Substitutions in a minibinder against a MobA-like NTP transferase domain

The target, a MobA-like NTP transferase domain-containing protein from Chloroflexota: MDCIITAGGIPGPDDPLYEYAQGKPKALIDMNGRTMLERVVDAFQHAQSVDDIVIVGLGDDMGMQFQRPVHHLPDHGSLLGNVLAGVRWLREQKGDVGYVLLSSADVPTLTGEIIDDFVARCQPLDKAVYYNFVTKEAMERRFPHSNRTYVKLKGVQIAGGDVVLADSVLADSHQELWEQLTNARKHAWKLAKTVGLWPMLKLLFRQLSIEDIENLFLRVVGRPAKIILNPHAEIAMDADKPHQVDLLREDLQQREQAKN

The starting minibinder, 91 residues long: SEEEKKKLKEIGFFALGLLAFMMEDPDTREIVEILMNEEIADKIVKHMTKDEKKELFRLAREYENAESEKEAEKILRRMLKIFRDVKERIT

A model of the two together, with the target as the first chain:
Amino acid sequence: MDCIITAGGIPGPDDPLYEYAQGKPKALIDMNGRTMLERVVDAFQHAQSVDDIVIVGLGDDMGMQFQRPVHHLPDHGSLLGNVLAGVRWLREQKGDVGYVLLSSADVPTLTGEIIDDFVARCQPLDKAVYYNFVTKEAMERRFPHSNRTYVKLKGVQIAGGDVVLADSVLADSHQELWEQLTNARKHAWKLAKTVGLWPMLKLLFRQLSIEDIENLFLRVVGRPAKIILNPHAEIAMDADKPHQVDLLREDLQQREQAKN
Amino acid sequence: SEEEKKKLKEIGFFALGLLAFMMEDPDTREIVEILMNEEIADKIVKHMTKDEKKELFRLAREYENAESEKEAEKILRRMLKIFRDVKERIT
């Protein structure tokens, strides 16, 4: 299946990574001799489940080198806009695209094996979207003192994974919904009534379950979703803070030493 | 705020729509800000009375049945008053 990697964004002065990025895109931060984006693309190119790769946010290779050619699109102004641009481009080139993998460029320790394992956990493909949660326990066991942000659900704390598997037809069949999400101010009443206040209250009282989140997706989108409890912390260990960049650089160094 | 957007990202795509809606309306923005401040939210839940909890869930049901934007806005403001009353007791 094809993959869309979003790589937009230059850290501003209020971003913890401002000093690390030095006015360049976050995706170009060095991760032991390869950029953060190069590390993520390497993982997808080593995954047996992955065919073509589209990077959205930079517009060209930016001096990076990849084992196989990738396609670049410029920034489209938002995460959702970048994803939709990638899907549209793939459809224009290939026709029926089917399911796509979606990823940020922020998970430099991701591997092809972890991507293939995720795709396997999504089988059979009978949902519109597959999302990853990693428990706090799994995250901290793999990356101690990660300084990762967690969300408190019913009986579990989780981090959201950066890799998503989605049915590409959602980009076309749900255009009105995407417009509502983009222009929420104009459609706030409709969206609020569809969502309801129950999920907010359940979250406040730490009673929101994974099933509740899946049910909310079905109610809002009209198609089913599945949340995978993924044991591989790498799929959710993003680099948002200097400590995290340093921790992930150390992990990559140990990985390279083990290969030698 | 950007920190609140990052926390909602962790719940996934449904949070994108909810965040956009809540951040465009001042009353819902205040509720979201309370929910996303982990320290404040935990204290509110700890000090909220049983009657206040019942009223919040009653208001949630009333919201489902709202027939106009003005009715829905009134319900949200009543919910916000409950949060503010609890917050004042913990200061």

The helical binder covers a hydrophobic stretch of the target that includes Leu197, Trp198, Leu201, Leu204 and Phe205, while its first helix lies against Arg148, Thr149 and Val151. Residues numbered above 91 are the target's, and lower numbers are the binder's unless stated. All structures and binding changes here are computed, not measured.

1. Predicted affinity following F13M and E24D turns out lower. Phe13 rests against Phe217, whereas methionine only grazes Trp178. Asp24 forms a salt bridge with Arg185, where Glu24 simply packed. The lost aromatic contact plausibly outweighs that gain, though neither substitution is tested alone.

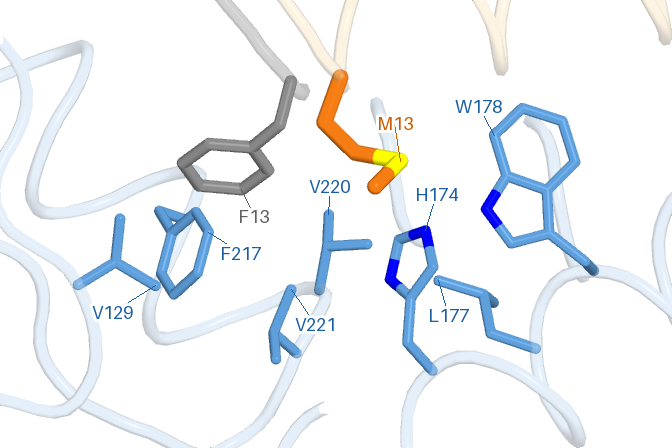
F13M near target Trp178 and Phe217, with the old side chain gray, the new one orange and target residues blue. Each close-up shows one of several predicted models, with close polar atoms joined by dashes; the discussion ignores those that don't recur across predictions.

2. With A66H and F83A, binding is expected to fall sharply relative to the parent sequence. Ala66 hydrogen-bonds to Lys193 through its backbone, and Phe83 lies against Leu204. The mutant cannot be placed reliably on the target, so its contacts are unknown. Removing a large hydrophobic ring could cost both packing and binder stability.

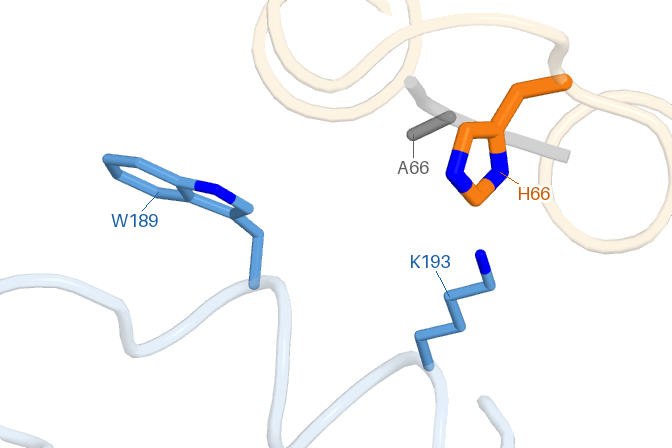
A66H with target Trp189 and Lys193.

3. The E10Y, I11T mutant is a weaker predicted binder than the parent sequence. Tyr10 still leans on Arg148 but gives up glutamate's salt bridge to it and the hydrogen bond to the Gly160 backbone. Smaller, polar Thr11 loses isoleucine's hold on Val151. Either loss could loosen the first helix.

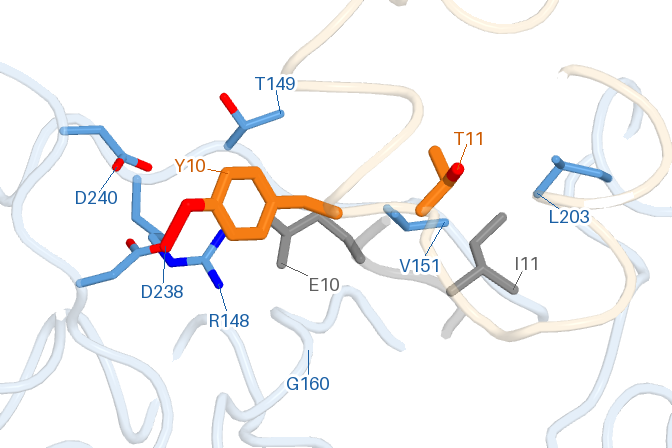
E10Y and I11T with target Arg148, Thr149, Val151 and Gly160.

4. For A41S, modelled binding is higher. Ala41, in the fourth helix, just brushes Leu204, while the serine hydroxyl hydrogen-bonds to Arg206. A small polar group seems to suit this edge of the hydrophobic patch. Elsewhere, Glu3 bonds to Thr149 and Tyr63 meets Gly196, while Met22, Met48 and Met79 lose some packing. This mutant becomes the parent sequence.

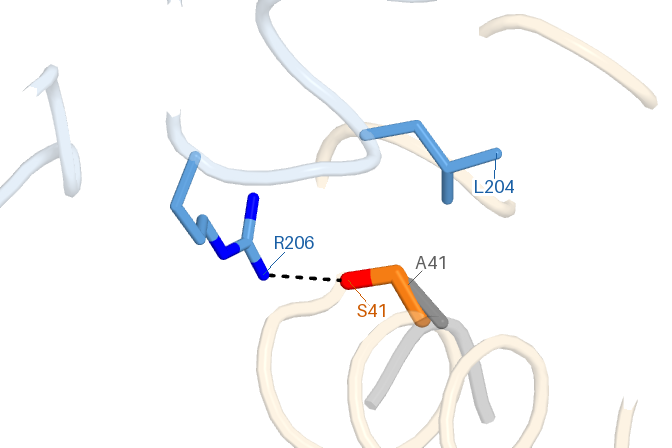
A41S with target Leu204 and Arg206.

5. Computed affinity after E38R and F57M drops steeply. In the parent sequence, Glu38 sits against Lys152 and Phe57 spans Trp198, Leu201 and Phe205. No dependable binding arrangement emerges for the mutant. Arginine could be repelled by the lysine, and methionine may fill the aromatic site poorly, but the two effects cannot be separated.

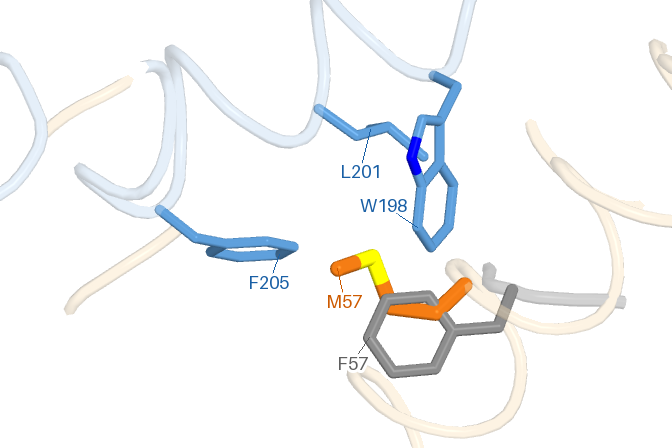
F57M with target Trp198, Leu201 and Phe205.

6. With G12R, binding is expected to decrease. Gly12, in the loop after the first helix, lies just within reach of Tyr131, and arginine finds no consistent partner. The binder shifts: Phe13 meets Val164, but the Ile11–Val151 packing and the Glu3–Thr149 and Glu64–Lys193 hydrogen bonds disappear. This turn probably needs glycine's small size or backbone freedom.

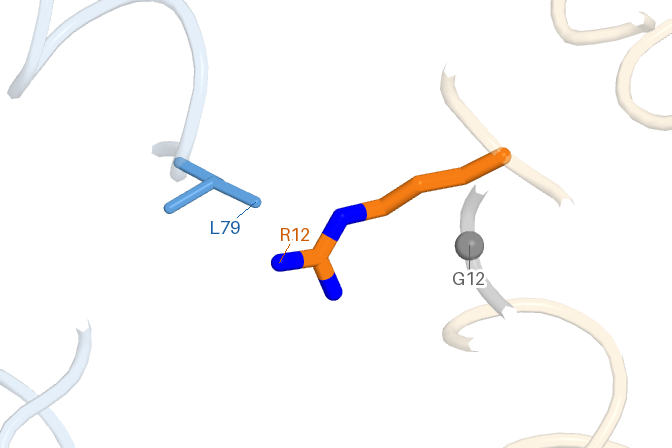
G12R with the target's Leu79.

7. The E10D, I11L mutant is predicted to bind more strongly than the parent sequence. There, Glu10 pairs with Arg148 but also comes close to the like charges of Asp238 and Asp240. The shorter Asp10 keeps the salt bridge, avoids those acids, nestles against Ala159 and Gly160, and hydrogen-bonds to the Gly160 backbone. Leu11 preserves the packing on Val151, while Glu3 loses its bond to Thr149. Better placement of the carboxylate is a likely explanation, although leucine may contribute. Both substitutions join A41S in the parent sequence.

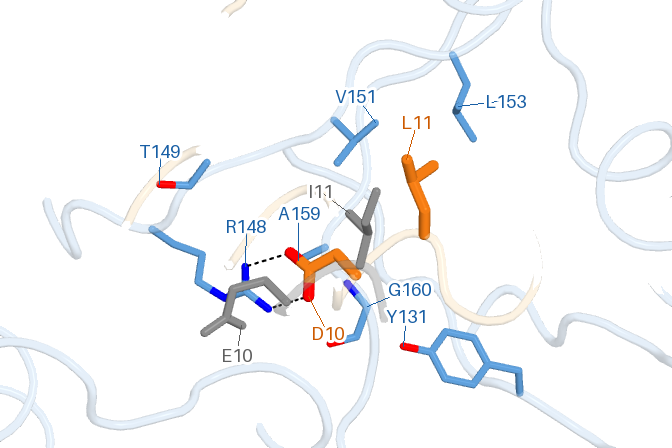
E10D and I11L with target Arg148, Val151, Ala159 and Gly160.

8. For K9L, predicted binding holds about steady, and the parent sequence is kept. Position 9, in the first helix, hydrogen-bonds to Tyr131 through its backbone, which leucine does just as lysine did.

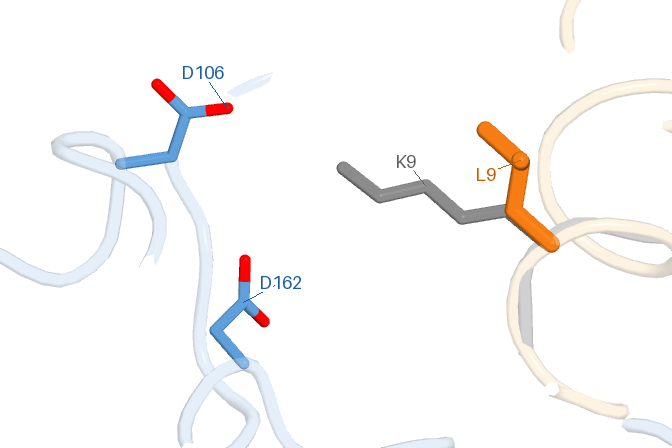
K9L with target Asp106 and Asp162.

9. Modelled affinity following K7R and A66G is essentially unchanged. Arg7 retains lysine's packing on Thr149 and Val151 and adds a hydrogen bond to the Tyr150 backbone, while Gly66 keeps the backbone bond to Lys193. Lys6 gains contact with Thr149, but Glu64 no longer packs against Trp198. These changes may offset one another, and neither substitution is kept.

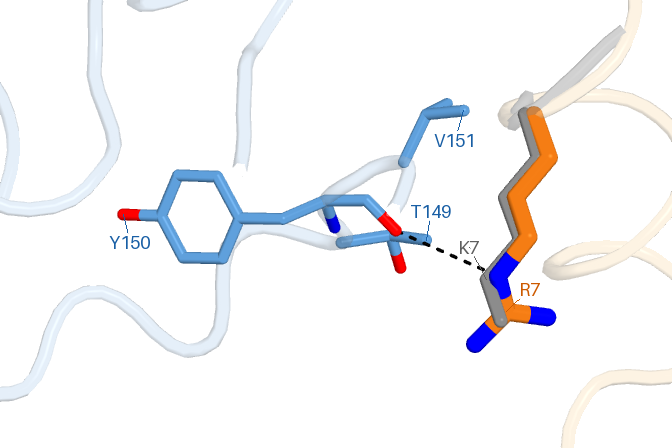
K7R with target Thr149, Tyr150 and Val151.

10. With E67V and I75V, binding is expected to stay roughly level, so the parent sequence stands. Loop position 67 only skims Trp189, and position 75 in the last helix only skims Leu197, both before and after substitution. Both appear peripheral.

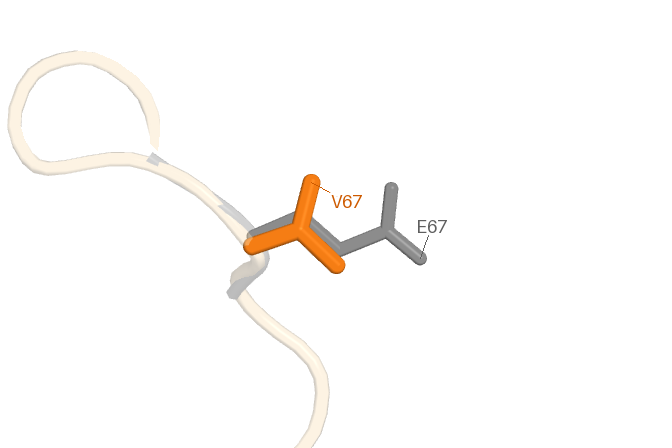
E67V, with no target residue near enough to be drawn.

11. The K9E, F13D mutant is a much weaker predicted binder. Glu9 keeps the backbone bond to Tyr131, but Asp13 abandons phenylalanine's seat among Val129, Phe217 and Ala225 and hardly reaches the target's Leu79. A carboxylate is a poor match for that nonpolar pocket. F13D is the likelier cause, consistent with mutant 1, though the charge reversal at position 9 may also matter.

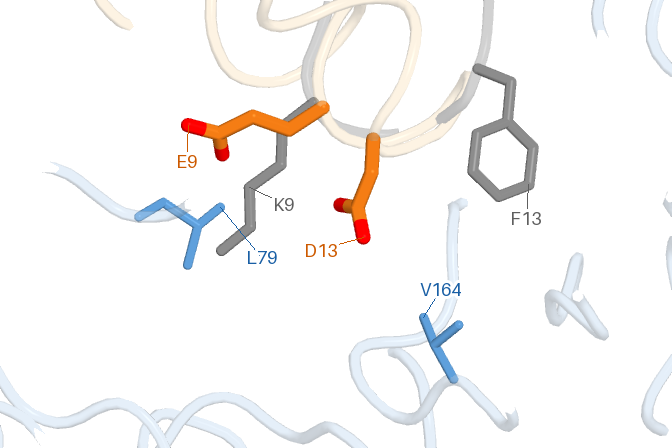
F13D and K9E with the target's Leu79 and Val164, the old binder superposed on the new pose.

12. For A66Y, computed binding is about the same, and alanine stays. Tyrosine keeps the backbone bond to Lys193 and also packs against it, while the Tyr63–Ala192 contact and Glu64–Lys193 bond are lost. Tolerance of both glycine and tyrosine here points toward F83A as the problem in mutant 2, without proving it.

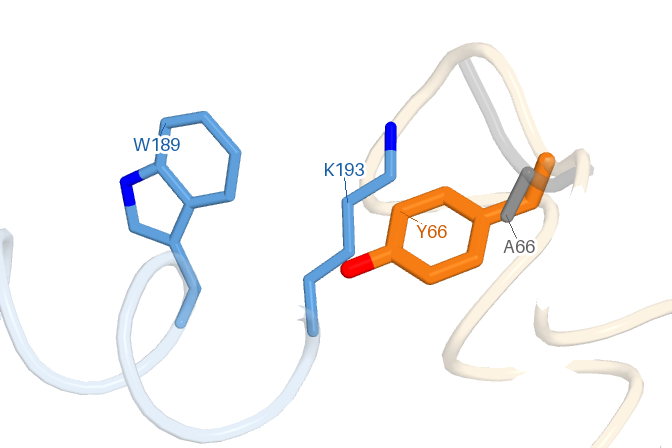
A66Y with target Trp189 and Lys193.

13. Predicted affinity after L56V turns out much the same, and leucine is retained. In the fifth helix, Leu56 touches Leu201 and Phe205, whereas the shorter valine reaches only Leu201. Met48 now packs on Phe205, perhaps compensating.

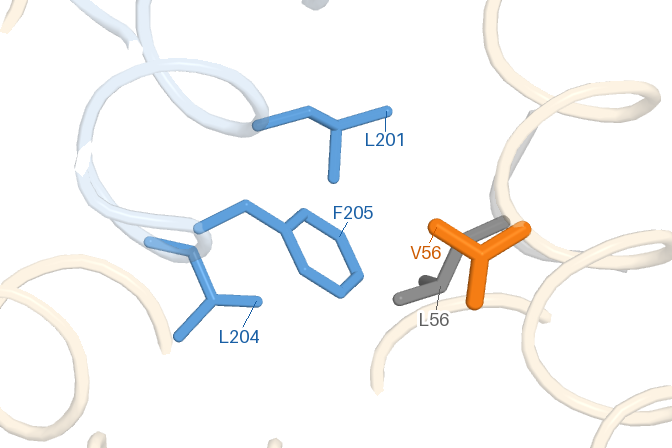
L56V with target Leu201, Leu204 and Phe205.

14. With K7M and L16F, binding is expected to weaken. Met7 keeps lysine's contact with Val151 but loses Thr149. Phe16, in the second helix, packs against Leu181, which leucine barely reached. Met48 gains Phe205, and Glu64 loses its bond to Lys193. These mixed changes do not clearly explain the decline.

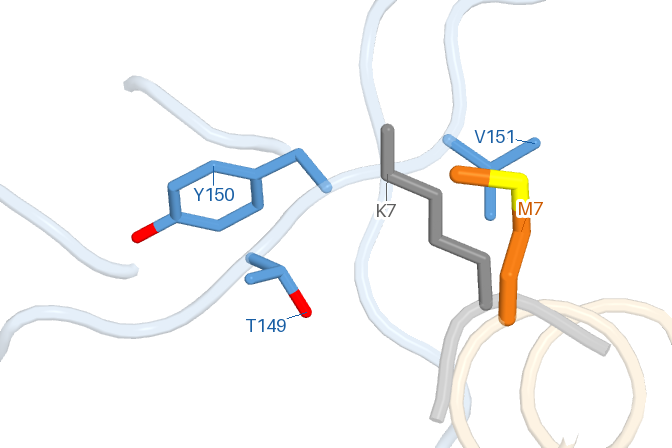
K7M with target Thr149, Tyr150 and Val151.

15. The I31V mutant is predicted to bind much like the parent sequence and is not adopted. Ile31, in the third helix, rests on Met200, which valine scarcely reaches. Met79 picks up that contact, possibly making up the difference, and the Asp10 backbone gains a bond to Tyr131.

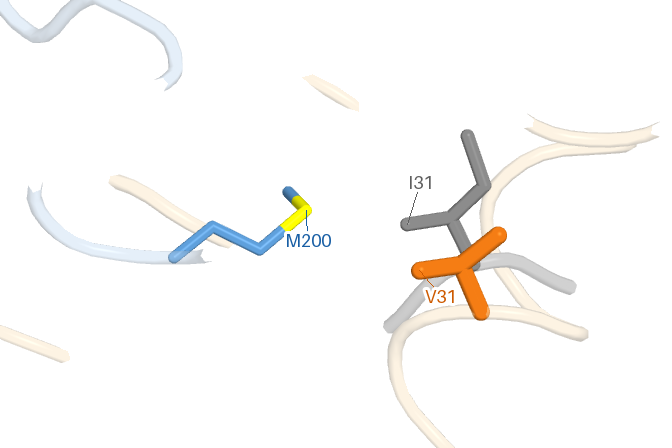
I31V with target Met200.

The best design is mutant 7, which carries E10D, I11L and A41S and is predicted to bind far better than the start, with a confidently modelled interface: SEEEKKKLKDLGFFALGLLAFMMEDPDTREIVEILMNEEISDKIVKHMTKDEKKELFRLAREYENAESEKEAEKILRRMLKIFRDVKERIT

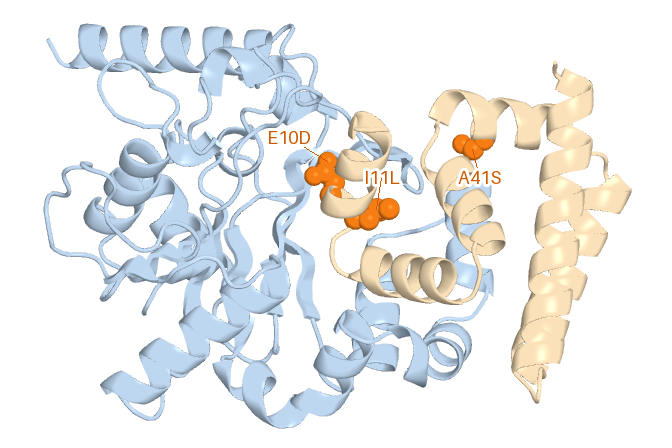
The final complex, with the target pale blue, the binder pale orange and side chains that differ from the start shown as orange spheres.

For this target, the predictions favor broad hydrophobic coverage with well-placed polar groups at its edges. Phe13 fills the pocket beside Phe217, Phe57 spans Trp198, Leu201 and Phe205, and Phe83 covers Leu204. Mutants replacing these rings all fare worse in the models, though each carries a second substitution. Phe14 and Phe21 also pack extensively but are untested.

Around this core, the predictions favor a short acid at position 10 for Arg148 and Gly160, an aliphatic residue at 11 for Val151, and glycine at 12. Serine is preferred to alanine at 41, although its bond to Arg206 is not evident in the final model. Glu38 and Asp42 complement Lys152 and Arg206, and Lys6 pairs with Asp238 and Asp240. Positions 9 and 66 bond through the backbone and accept some variety, while 31, 56, 67 and 75 tolerate valine. The predictions argue against arginine at 12 and, less directly, against an acid in the Phe13 pocket, a positive charge facing Lys152, or losing the salt bridge to Arg148.